# Reading a Nanobody Interface on an HPt Domain-Containing Protein

The target is an HPt domain-containing protein from a Gammaproteobacteria bacterium, and the binder is a nanobody; each chain is numbered sequentially.

Target sequence: MNDEWGVFDLARYTENFAALDGAAQCEIWTHLQVALTEALSSFENQGLQSNMQTAHQLASALGSIGLIRAGLYFQWIEREAQIPPYASPPNQVIEGLLLRLPVLQKELLRLP

Starting binder sequence: EVQLVESGGGLVQAGGSLRLSCVASGITLSNNVLAWYRQPPGNERDWVATIYRSRTEYADSVKGRFTVSRDNAKNTLYLQMNSLEPEDTATYYCWDLTGQIWGQGTLVTVSS

Folding the sequences together gives this model.
Amino acid sequence: MNDEWGVFDLARYTENFAALDGAAQCEIWTHLQVALTEALSSFENQGLQSNMQTAHQLASALGSIGLIRAGLYFQWIEREAQIPPYASPPNQVIEGLLLRLPVLQKELLRLP
Amino acid sequence: EVQLVESGGGLVQAGGSLRLSCVASGITLSNNVLAWYRQPPGNERDWVATIYRSRTEYADSVKGRFTVSRDNAKNTLYLQMNSLEPEDTATYYCWDLTGQIWGQGTLVTVSS
């Protein structure tokens, strides 16, 4: 997968979460997965302006976990109430992130 | 109780095809992030493919040869494997990211 939104900053993740034990790290990724699926539903059922708080929450969560470009995407939406120029709509960005989560978890959490 | 059960593995000649199934019970797969992994003998589990809704992603090593799909009526995840190579020999596992659950695996052996 080469989706630009899934570009991952390991240093950011390490700074924030790598000291936690494996179970706690799994919970962080599970919470992100839940947040992404809930946000996808919200963007599909409501317009962009109705999703400014959702965009704020995703920007924070994605940025802190190391998905920096995805965090900036939602920060733009929060700030501008519009999709960034030449960028995919939010549902496509979120779907791409969800598709990438198994790869990221395998690499970071050394799942058995 | 929640279970994922893989089936369809076996011995196949190089260049052949095989279709793996993963049947779920106790959960509904229709909106879950689902993946196939494989574990070659003596090696770690590697990601193969992910499906979410109508979108799929594949590892570079299987792209164009493998197709992941889902039958919601049968609550079943499939992996169609074409143009099989000896390097595809592995135990194949399905993974439900949403439920955080693995199947027991099904062995595929590709002979030259």

Every structure and every outcome below is a computed prediction; no assay has measured any of them.

## Where CDR2 meets CDR3

Problem: The first variant makes two changes to the starting design, our first reference: phenylalanine in place of Tyr52 in CDR2, and phenylalanine in place of Leu97 in CDR3. What happens to predicted binding?

Solution: Predicted binding is plainly stronger, and both changes are carried forward into a new reference. Phe52 keeps the contacts Tyr52 had, with the target's Leu40, Glu95, Leu98 and Leu99. Leu97 touches the target's Gln33, Leu101 and Pro102; Phe97 keeps these and adds Trp29 and Gln105. The larger aromatic ring at 97 probably helps, though the two changes are not tested apart.

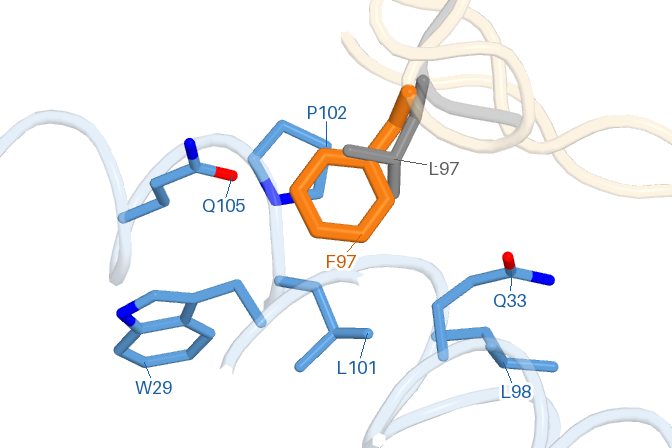
Phenylalanine (orange) in place of the binder's Leu97 (gray), with the target's Trp29, Gln33, Leu98, Leu101, Pro102 and Gln105 in blue. Each close-up shows one of several predicted models, with close polar atoms joined by dashes; the text counts only contacts that most of the models share.

Problem: The next variant spans all three loops: isoleucine in place of Ala35 (CDR1), valine in place of Arg55 and of Thr56 (CDR2), and serine in place of Thr98 (CDR3). Does the reference gain or lose?

Solution: The model predicts a large loss, so the reference is unchanged, as it is whenever a variant ranks lower. In the reference, Ala35 rests on the target's Pro102, Thr56 grazes Leu99 and Thr98 lies against Gln33. Arg55 does more, forming a salt bridge with Glu95 and a side-chain hydrogen bond to the backbone of Gln92. No reliable pose emerges for the variant. Valine carries no charge to pair with Glu95, a likely part of the problem, but four changes share the result.

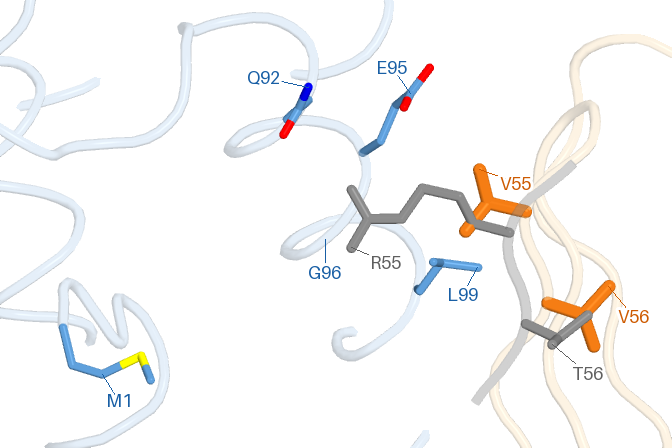
Valine in place of the binder's Arg55 and Thr56, with the target's Met1, Gln92, Glu95, Gly96 and Leu99.

Problem: Two CDR2 neighbours change next: glutamate in place of Ile51 and leucine in place of Phe52. Is the variant more or less likely to bind?

Solution: Much less likely, by the model, which finds no dependable pose. Ile51 only grazes the target's Leu99, while Phe52 covers Leu40, Glu95, Leu98 and Leu99. A negative charge at 51, close to Leu99, may be unwelcome, yet the leucine at 52 could matter as much.

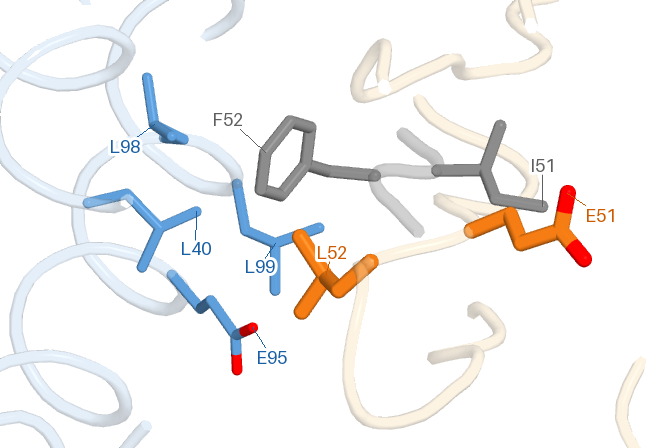
Glutamate in place of the binder's Ile51 and leucine in place of Phe52, with the target's Leu40, Glu95, Leu98 and Leu99.

Problem: Attention moves to CDR3, with asparagine in place of Phe97 and arginine in place of Gln100. How does this variant rank?

Solution: It ranks far lower. Phe97's broad contact with the target's Trp29, Gln33, Leu101, Pro102 and Gln105 shrinks to light touches on Gln33, Thr37 and Leu98. Arg100 does settle against Thr30, where Gln100 made only faint contacts, and the binder's Glu44 gains contact with the target's Arg110. Thr98, however, loses Gln33. The small, polar asparagine probably cannot replace the ring's coverage.

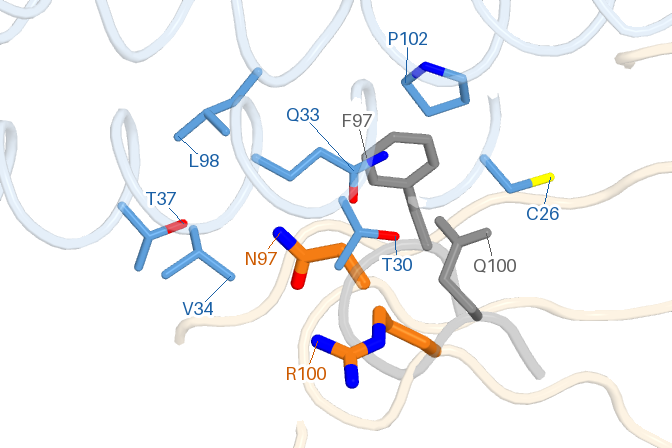
Asparagine in place of the binder's Phe97 and arginine in place of Gln100, with the target's Cys26, Thr30, Gln33, Val34, Thr37, Leu98 and Pro102.

## The CDR2 strand and its neighbours

Problem: Four changes now arrive together: tyrosine in place of Ala35 in CDR1, and in CDR2 valine in place of Thr50, arginine in place of Phe52 and leucine in place of Glu57. Can the interface absorb them?

Solution: Not according to the model, which predicts greatly diminished binding and no trustworthy pose. The reference has Ala35 on the target's Pro102, Thr50 on Leu99 and Pro102, and Glu57 on Met1 and Leu99. Thr50's side chain also hydrogen-bonds to the backbone of Leu99. Arginine at 52 would put a charge where Phe52 meets three leucines, a plausible but unisolated cause.

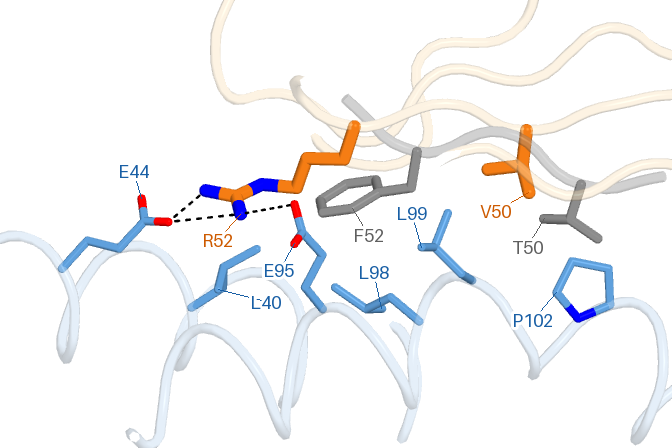
Valine in place of the binder's Thr50 and arginine in place of Phe52, with the target's Leu40, Glu44, Glu95, Leu98, Leu99 and Pro102.

Problem: What follows from leucine in place of Phe52 and tyrosine in place of Arg53, side by side in CDR2?

Solution: A large predicted loss follows, again without a settled pose. Arg53 lies against the target's Leu40 and forms salt bridges with Glu44 and Glu95. Tyrosine is uncharged and cannot keep those salt bridges, which may explain part of the fall; the change at 52 confounds the rest.

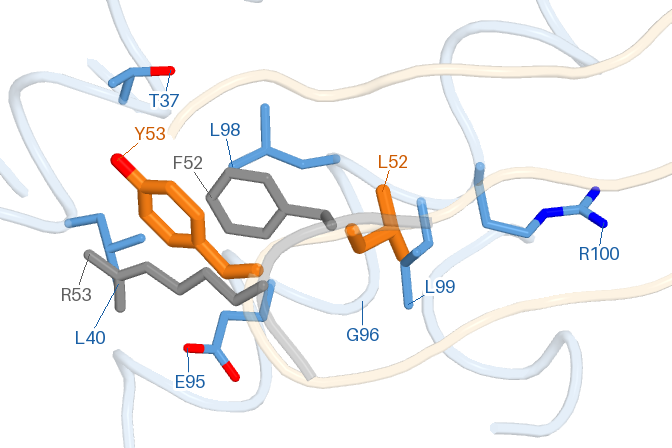
Leucine in place of the binder's Phe52 and tyrosine in place of Arg53, laid onto the earlier design's pose, with the target's Thr37, Leu40, Glu95, Gly96, Leu98, Leu99 and Arg100.

## CDR2 combined with the other loops

Problem: The next variant takes tyrosine in place of Phe52 and of Glu57 in CDR2, plus asparagine in place of Phe97 and arginine in place of Thr98 in CDR3. Does it hold its rank?

Solution: It drops far below the reference, and the model cannot place it with confidence. Tyr52 made the same contacts as Phe52 in the starting design, so contacts alone do not condemn that change. Losing the aromatic ring at 97 is a likelier contributor, though none of the four is isolated.

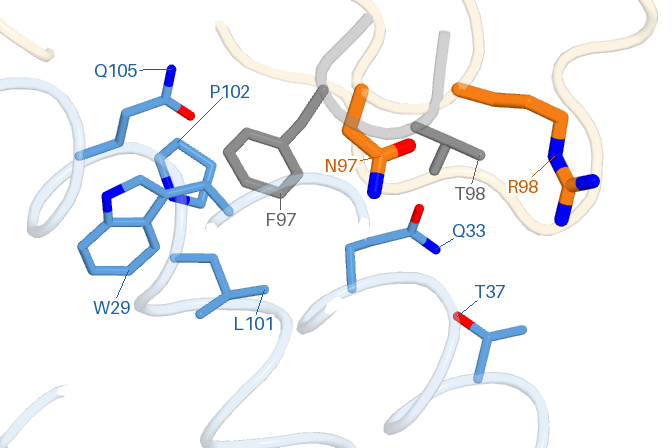
Asparagine in place of the binder's Phe97 and arginine in place of Thr98, laid onto the earlier design's pose, with the target's Trp29, Gln33, Thr37, Leu101, Pro102 and Gln105.

Problem: Suppose Phe97 stays, while threonine goes in place of Val33 (CDR1), tyrosine in place of Phe52 and of Glu57 (CDR2), and serine in place of Gly99 (CDR3). What does the model expect?

Solution: It expects much weaker binding and gives no firm pose. Val33 sits against the target's Leu98 and Pro102, where the more polar threonine may suit less well. Gly99 has no steady contact to lose. Since Tyr52 and Tyr57 are also present, the source of the loss remains open.

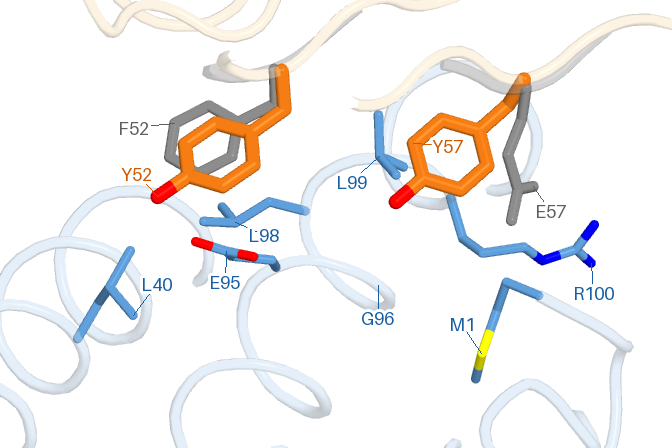
Tyrosine in place of the binder's Phe52 and Glu57, laid onto the earlier design's pose, with the target's Met1, Leu40, Glu95, Gly96, Leu98, Leu99 and Arg100.

Problem: Here the changes are conservative: lysine in place of Arg53 in CDR2, and leucine in place of Phe97 in CDR3. Is similar chemistry enough?

Solution: Predicted binding is weaker, a plain loss rather than a large one. Lys53 keeps the salt bridges to the target's Glu44 and Glu95 but gives up Leu40. Leu97 retains Gln33 and Leu101 but loses Trp29, Pro102 and Gln105, and Thr98 loses its contact with Gln33. Leucine's smaller, non-aromatic side chain probably accounts for the reduced coverage at 97, but the two changes share the outcome.

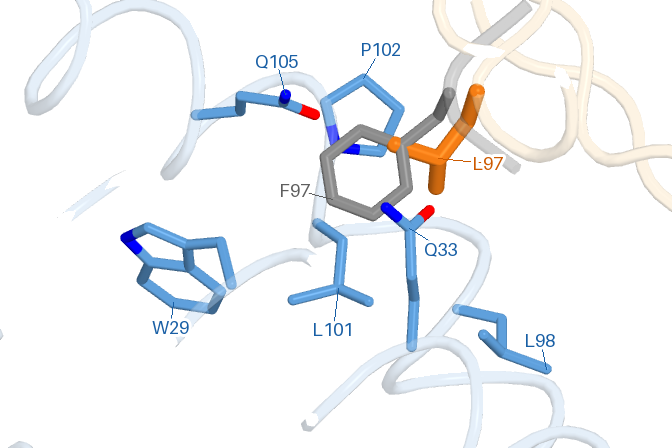
Leucine in place of the binder's Phe97, with the target's Trp29, Gln33, Leu98, Leu101, Pro102 and Gln105.

Problem: What if phenylalanine stands in place of Val33 in CDR1, while CDR2 takes lysine in place of Phe52, glutamate in place of Arg53 and valine in place of Thr56?

Solution: The variant is far less likely to bind, by the model, and has no dependable pose. Glutamate at 53 reverses the charge that pairs with the target's Glu44 and Glu95, so repulsion is a reasonable suspect. The other three changes keep it from being the proven one.

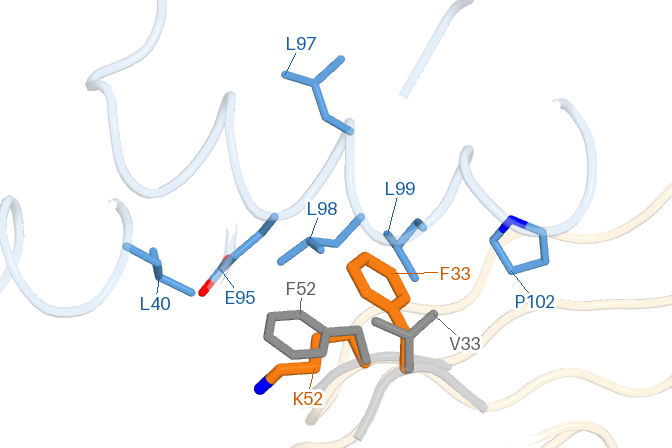
Phenylalanine in place of the binder's Val33 and lysine in place of Phe52, laid onto the earlier design's pose, with the target's Leu40, Glu95, Leu97, Leu98, Leu99 and Pro102.

Problem: Four CDR2 positions change at once: proline in place of Thr50, tyrosine in place of Phe52, alanine in place of Arg55 and serine in place of Glu57. Where does this variant land?

Solution: It lands far below the reference, with no pose the model trusts. Alanine cannot supply Arg55's positive charge, and so cannot make its salt bridge with the target's Glu95. That probably hurts, but Thr50's hydrogen bond to the Leu99 backbone and Glu57's contacts are also at stake.

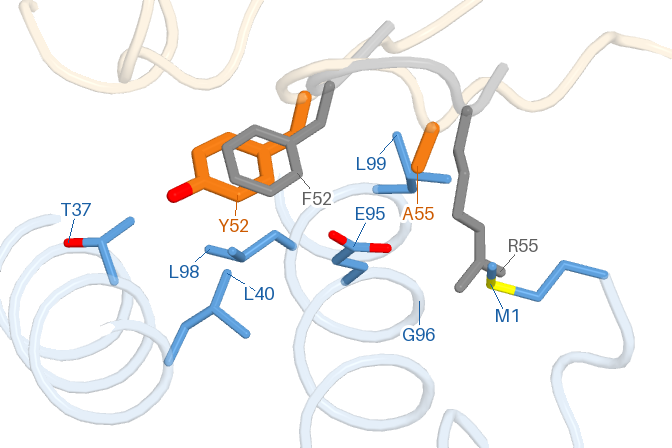
Tyrosine in place of the binder's Phe52 and alanine in place of Arg55, with the target's Met1, Thr37, Leu40, Glu95, Gly96, Leu98 and Leu99.

## The far end of CDR3, and CDR2 again

Problem: Leucine goes in place of Thr98 and threonine in place of Gln100. Does this CDR3 pair boost or diminish predicted binding?

Solution: It diminishes it greatly, although the pose is readable. Leu98 still lies against the target's Gln33. Thr100 merely brushes Thr30, without Gln100's faint contacts to Cys26 and Gln105. Elsewhere Val33 gains contact with Gln33, and Arg45 gains a side-chain hydrogen bond to the backbone of Pro112. These modest shifts do not explain so large a loss.

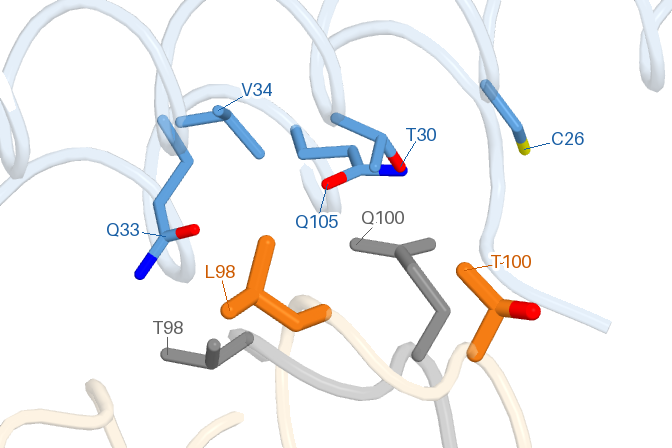
Leucine in place of the binder's Thr98 and threonine in place of Gln100, with the target's Cys26, Thr30, Gln33, Val34 and Gln105.

Problem: Can CDR2 work with leucine in place of both Phe52 and Glu57?

Solution: The model predicts a large loss, and the whole pose shifts. Leu52 holds on to the target's Leu98 and Leu99 but loses Leu40 and Glu95; Leu57 keeps Leu99 but loses Met1. Leucine's smaller size may limit its reach at 52, though the shift and the second change blur the cause.

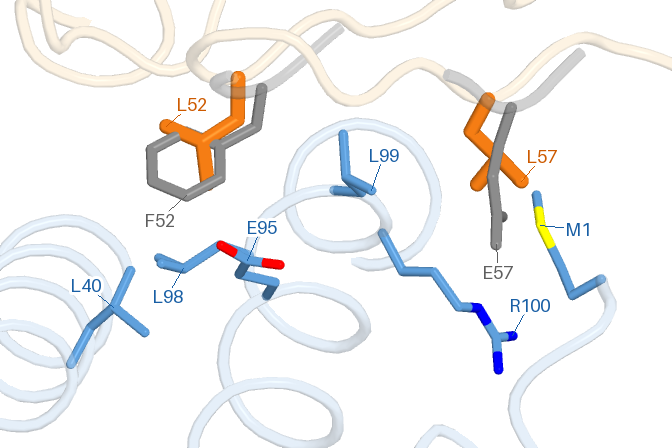
Leucine in place of the binder's Phe52 and Glu57, with the target's Met1, Leu40, Glu95, Leu98, Leu99 and Arg100.

Problem: Aspartate now replaces Thr56 in CDR2, and valine goes in place of Phe97 in CDR3. Which way does the rank move?

Solution: It moves far down. Asp56 grazes the target's Leu99 just as Thr56 did, while Val97 keeps only slight contact with Gln33 and Pro102. Val33 and Ala35 also lose Pro102, and Tyr37 loses Lys106. New contacts appear, a salt bridge from the binder's Asp46 to Lys106 and a hydrogen bond from Gln100 to Thr30, but they do not rescue the rank. Valine is probably too small to fill the aromatic ring's place.

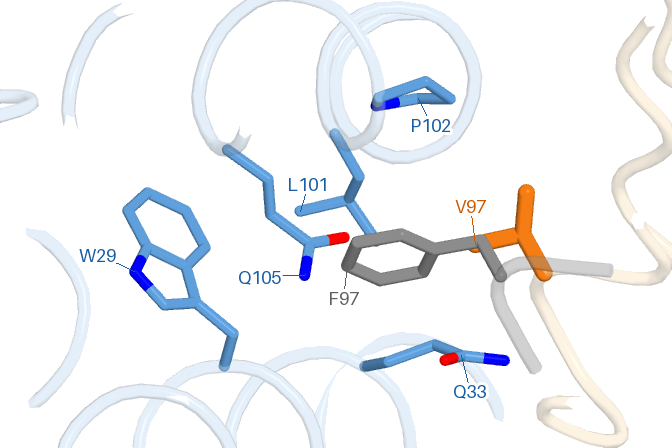
Valine in place of the binder's Phe97, with the target's Trp29, Gln33, Leu101, Pro102 and Gln105.

Problem: Serine replaces both Ala35 in CDR1 and Thr50 in CDR2, alongside leucine in place of Phe52 and tyrosine in place of Arg53. What is the predicted effect?

Solution: Another large loss is predicted, with no convincing pose. The changes at 52 and 53 have already appeared together in a variant that ranks far lower, so the serines need not be the cause. Loss of Arg53's charge beside the target's acidic residues remains a sensible partial explanation.

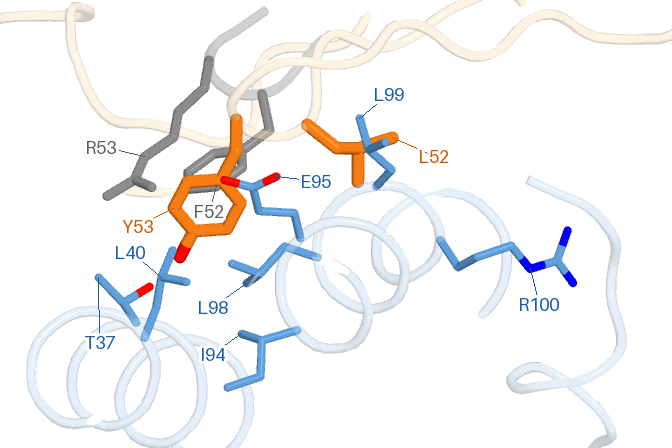
Leucine in place of the binder's Phe52 and tyrosine in place of Arg53, laid onto the earlier design's pose, with the target's Thr37, Leu40, Ile94, Glu95, Leu98, Leu99 and Arg100.

Problem: Both aromatic positions change in the next variant: leucine in place of Phe52 and serine in place of Phe97. How does it compare?

Solution: It ranks far lower, and its pose is not reliable. Together, the two phenylalanines touch nine different target residues in the reference. Serine is small and polar, a poor substitute for a large hydrophobic ring, but the variant cannot divide the loss between 52 and 97.

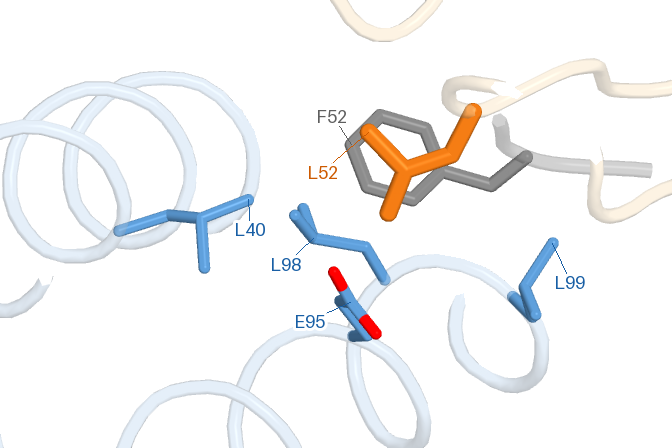
Leucine in place of the binder's Phe52, with the target's Leu40, Glu95, Leu98 and Leu99.

## The loop edges and the CDR3 tip

Problem: Arginine goes in place of Ser30 and of Asn32 in CDR1, aspartate in place of Ser54 in CDR2, and leucine in place of Thr98 in CDR3. What do these four do together?

Solution: They are predicted to boost binding, a plain gain, and all four are carried forward into a new reference. Residue 98 keeps its contact with the target's Gln33 and adds a hydrogen bond from its own backbone. Gln100 now rests on Thr30. Positions 30, 32 and 54 have no steady target contact before or after, so the contacts do not show what those changes contribute.

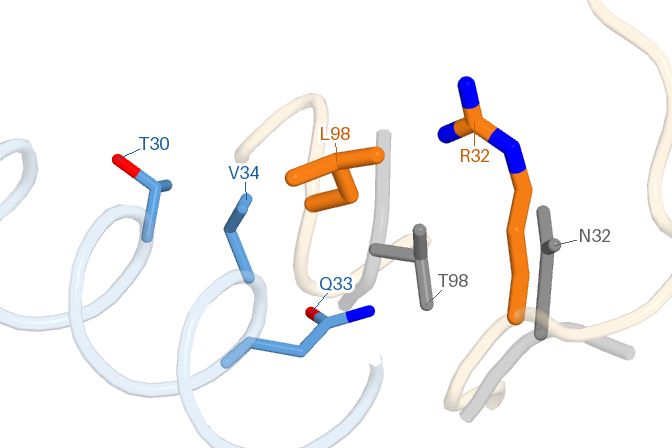
Arginine in place of the binder's Asn32 and leucine in place of Thr98, with the target's Thr30, Gln33 and Val34.

Problem: Starting from that reference, serine goes in place of Thr56 in CDR2, while CDR3 takes asparagine in place of Phe97, arginine in place of Leu98 and asparagine in place of Gln100. Does the new CDR3 arrangement tolerate this?

Solution: The model says no: predicted binding is far weaker, and no stable pose emerges. At stake are Phe97's wide contact, Leu98's hold on the target's Gln33, and Gln100's contacts with Cys26 and Thr30 plus its hydrogen bond to Gln105. Replacing the hydrophobic ring with a small polar side chain likely contributes, but the changes cannot be separated.

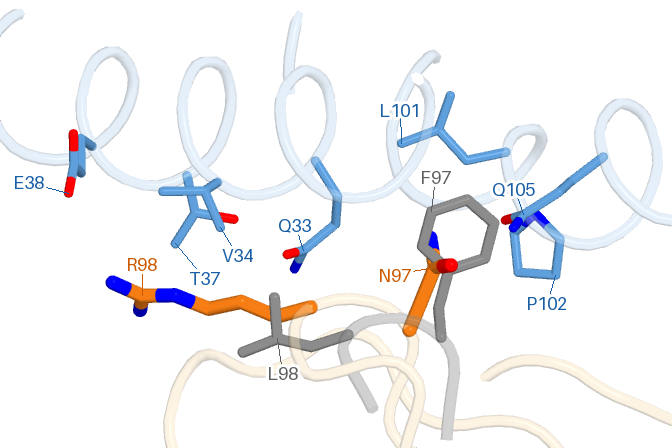
Asparagine in place of the binder's Phe97 and arginine in place of Leu98, with the target's Gln33, Val34, Thr37, Glu38, Leu101, Pro102 and Gln105.

## The best design and what the target wants

The overall best is the reference that carries Arg30, Arg32, Phe52, Asp54, Phe97 and Leu98. It ranks far higher than the starting design, by the model.

Final binder sequence: EVQLVESGGGLVQAGGSLRLSCVASGITLRNRVLAWYRQPPGNERDWVATIFRDRTEYADSVKGRFTVSRDNAKNTLYLQMNSLEPEDTATYYCWDFLGQIWGQGTLVTVSS

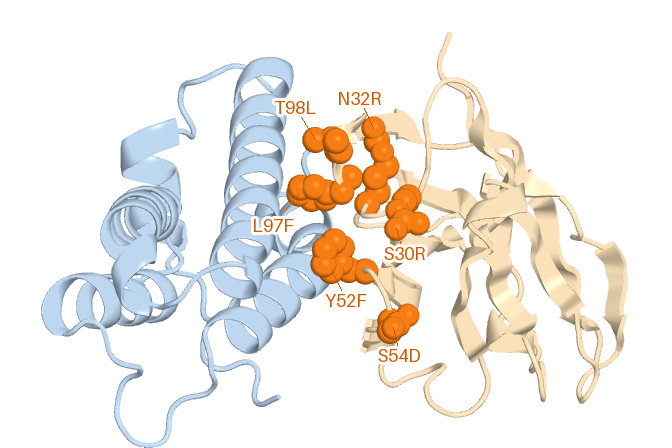
The whole final complex, with the target in pale blue, the binder in pale orange, and the side chains that differ from the start as orange spheres.

The predictions favor large aromatic side chains at binder positions 52 and 97. Phe52 meets the target's Thr37, Leu40, Glu95 and Leu98; Phe97 spans Trp29, Gln33, Leu101, Pro102 and Gln105. Leucine, valine, serine and asparagine at 97 all appear in variants that rank lower, as do leucine, lysine and arginine at 52. Tyrosine at 52 is less clear: it makes similar contacts, and every test of it includes other changes.

Positions 53 and 55 appear to want arginine, facing the target's acidic Glu44 and Glu95. Lysine at 53 keeps the salt bridges in a variant with a milder loss, so charge seems useful but perhaps not sufficient. Uncharged or acidic replacements are best avoided there.

At 98, leucine suits the best design, yet it also appears in a variant that ranks far lower with threonine at 100. Keeping Gln100 is therefore the safer choice, though not a proven requirement. Val33, Ala35, Thr50 and Glu57 also touch the target, and every variant that changes them ranks far lower, always with other changes present. The roles of Arg30, Arg32 and Asp54 remain unresolved. The predictions favor preserving the two aromatic contacts and the paired arginines first, then testing the remaining positions one at a time.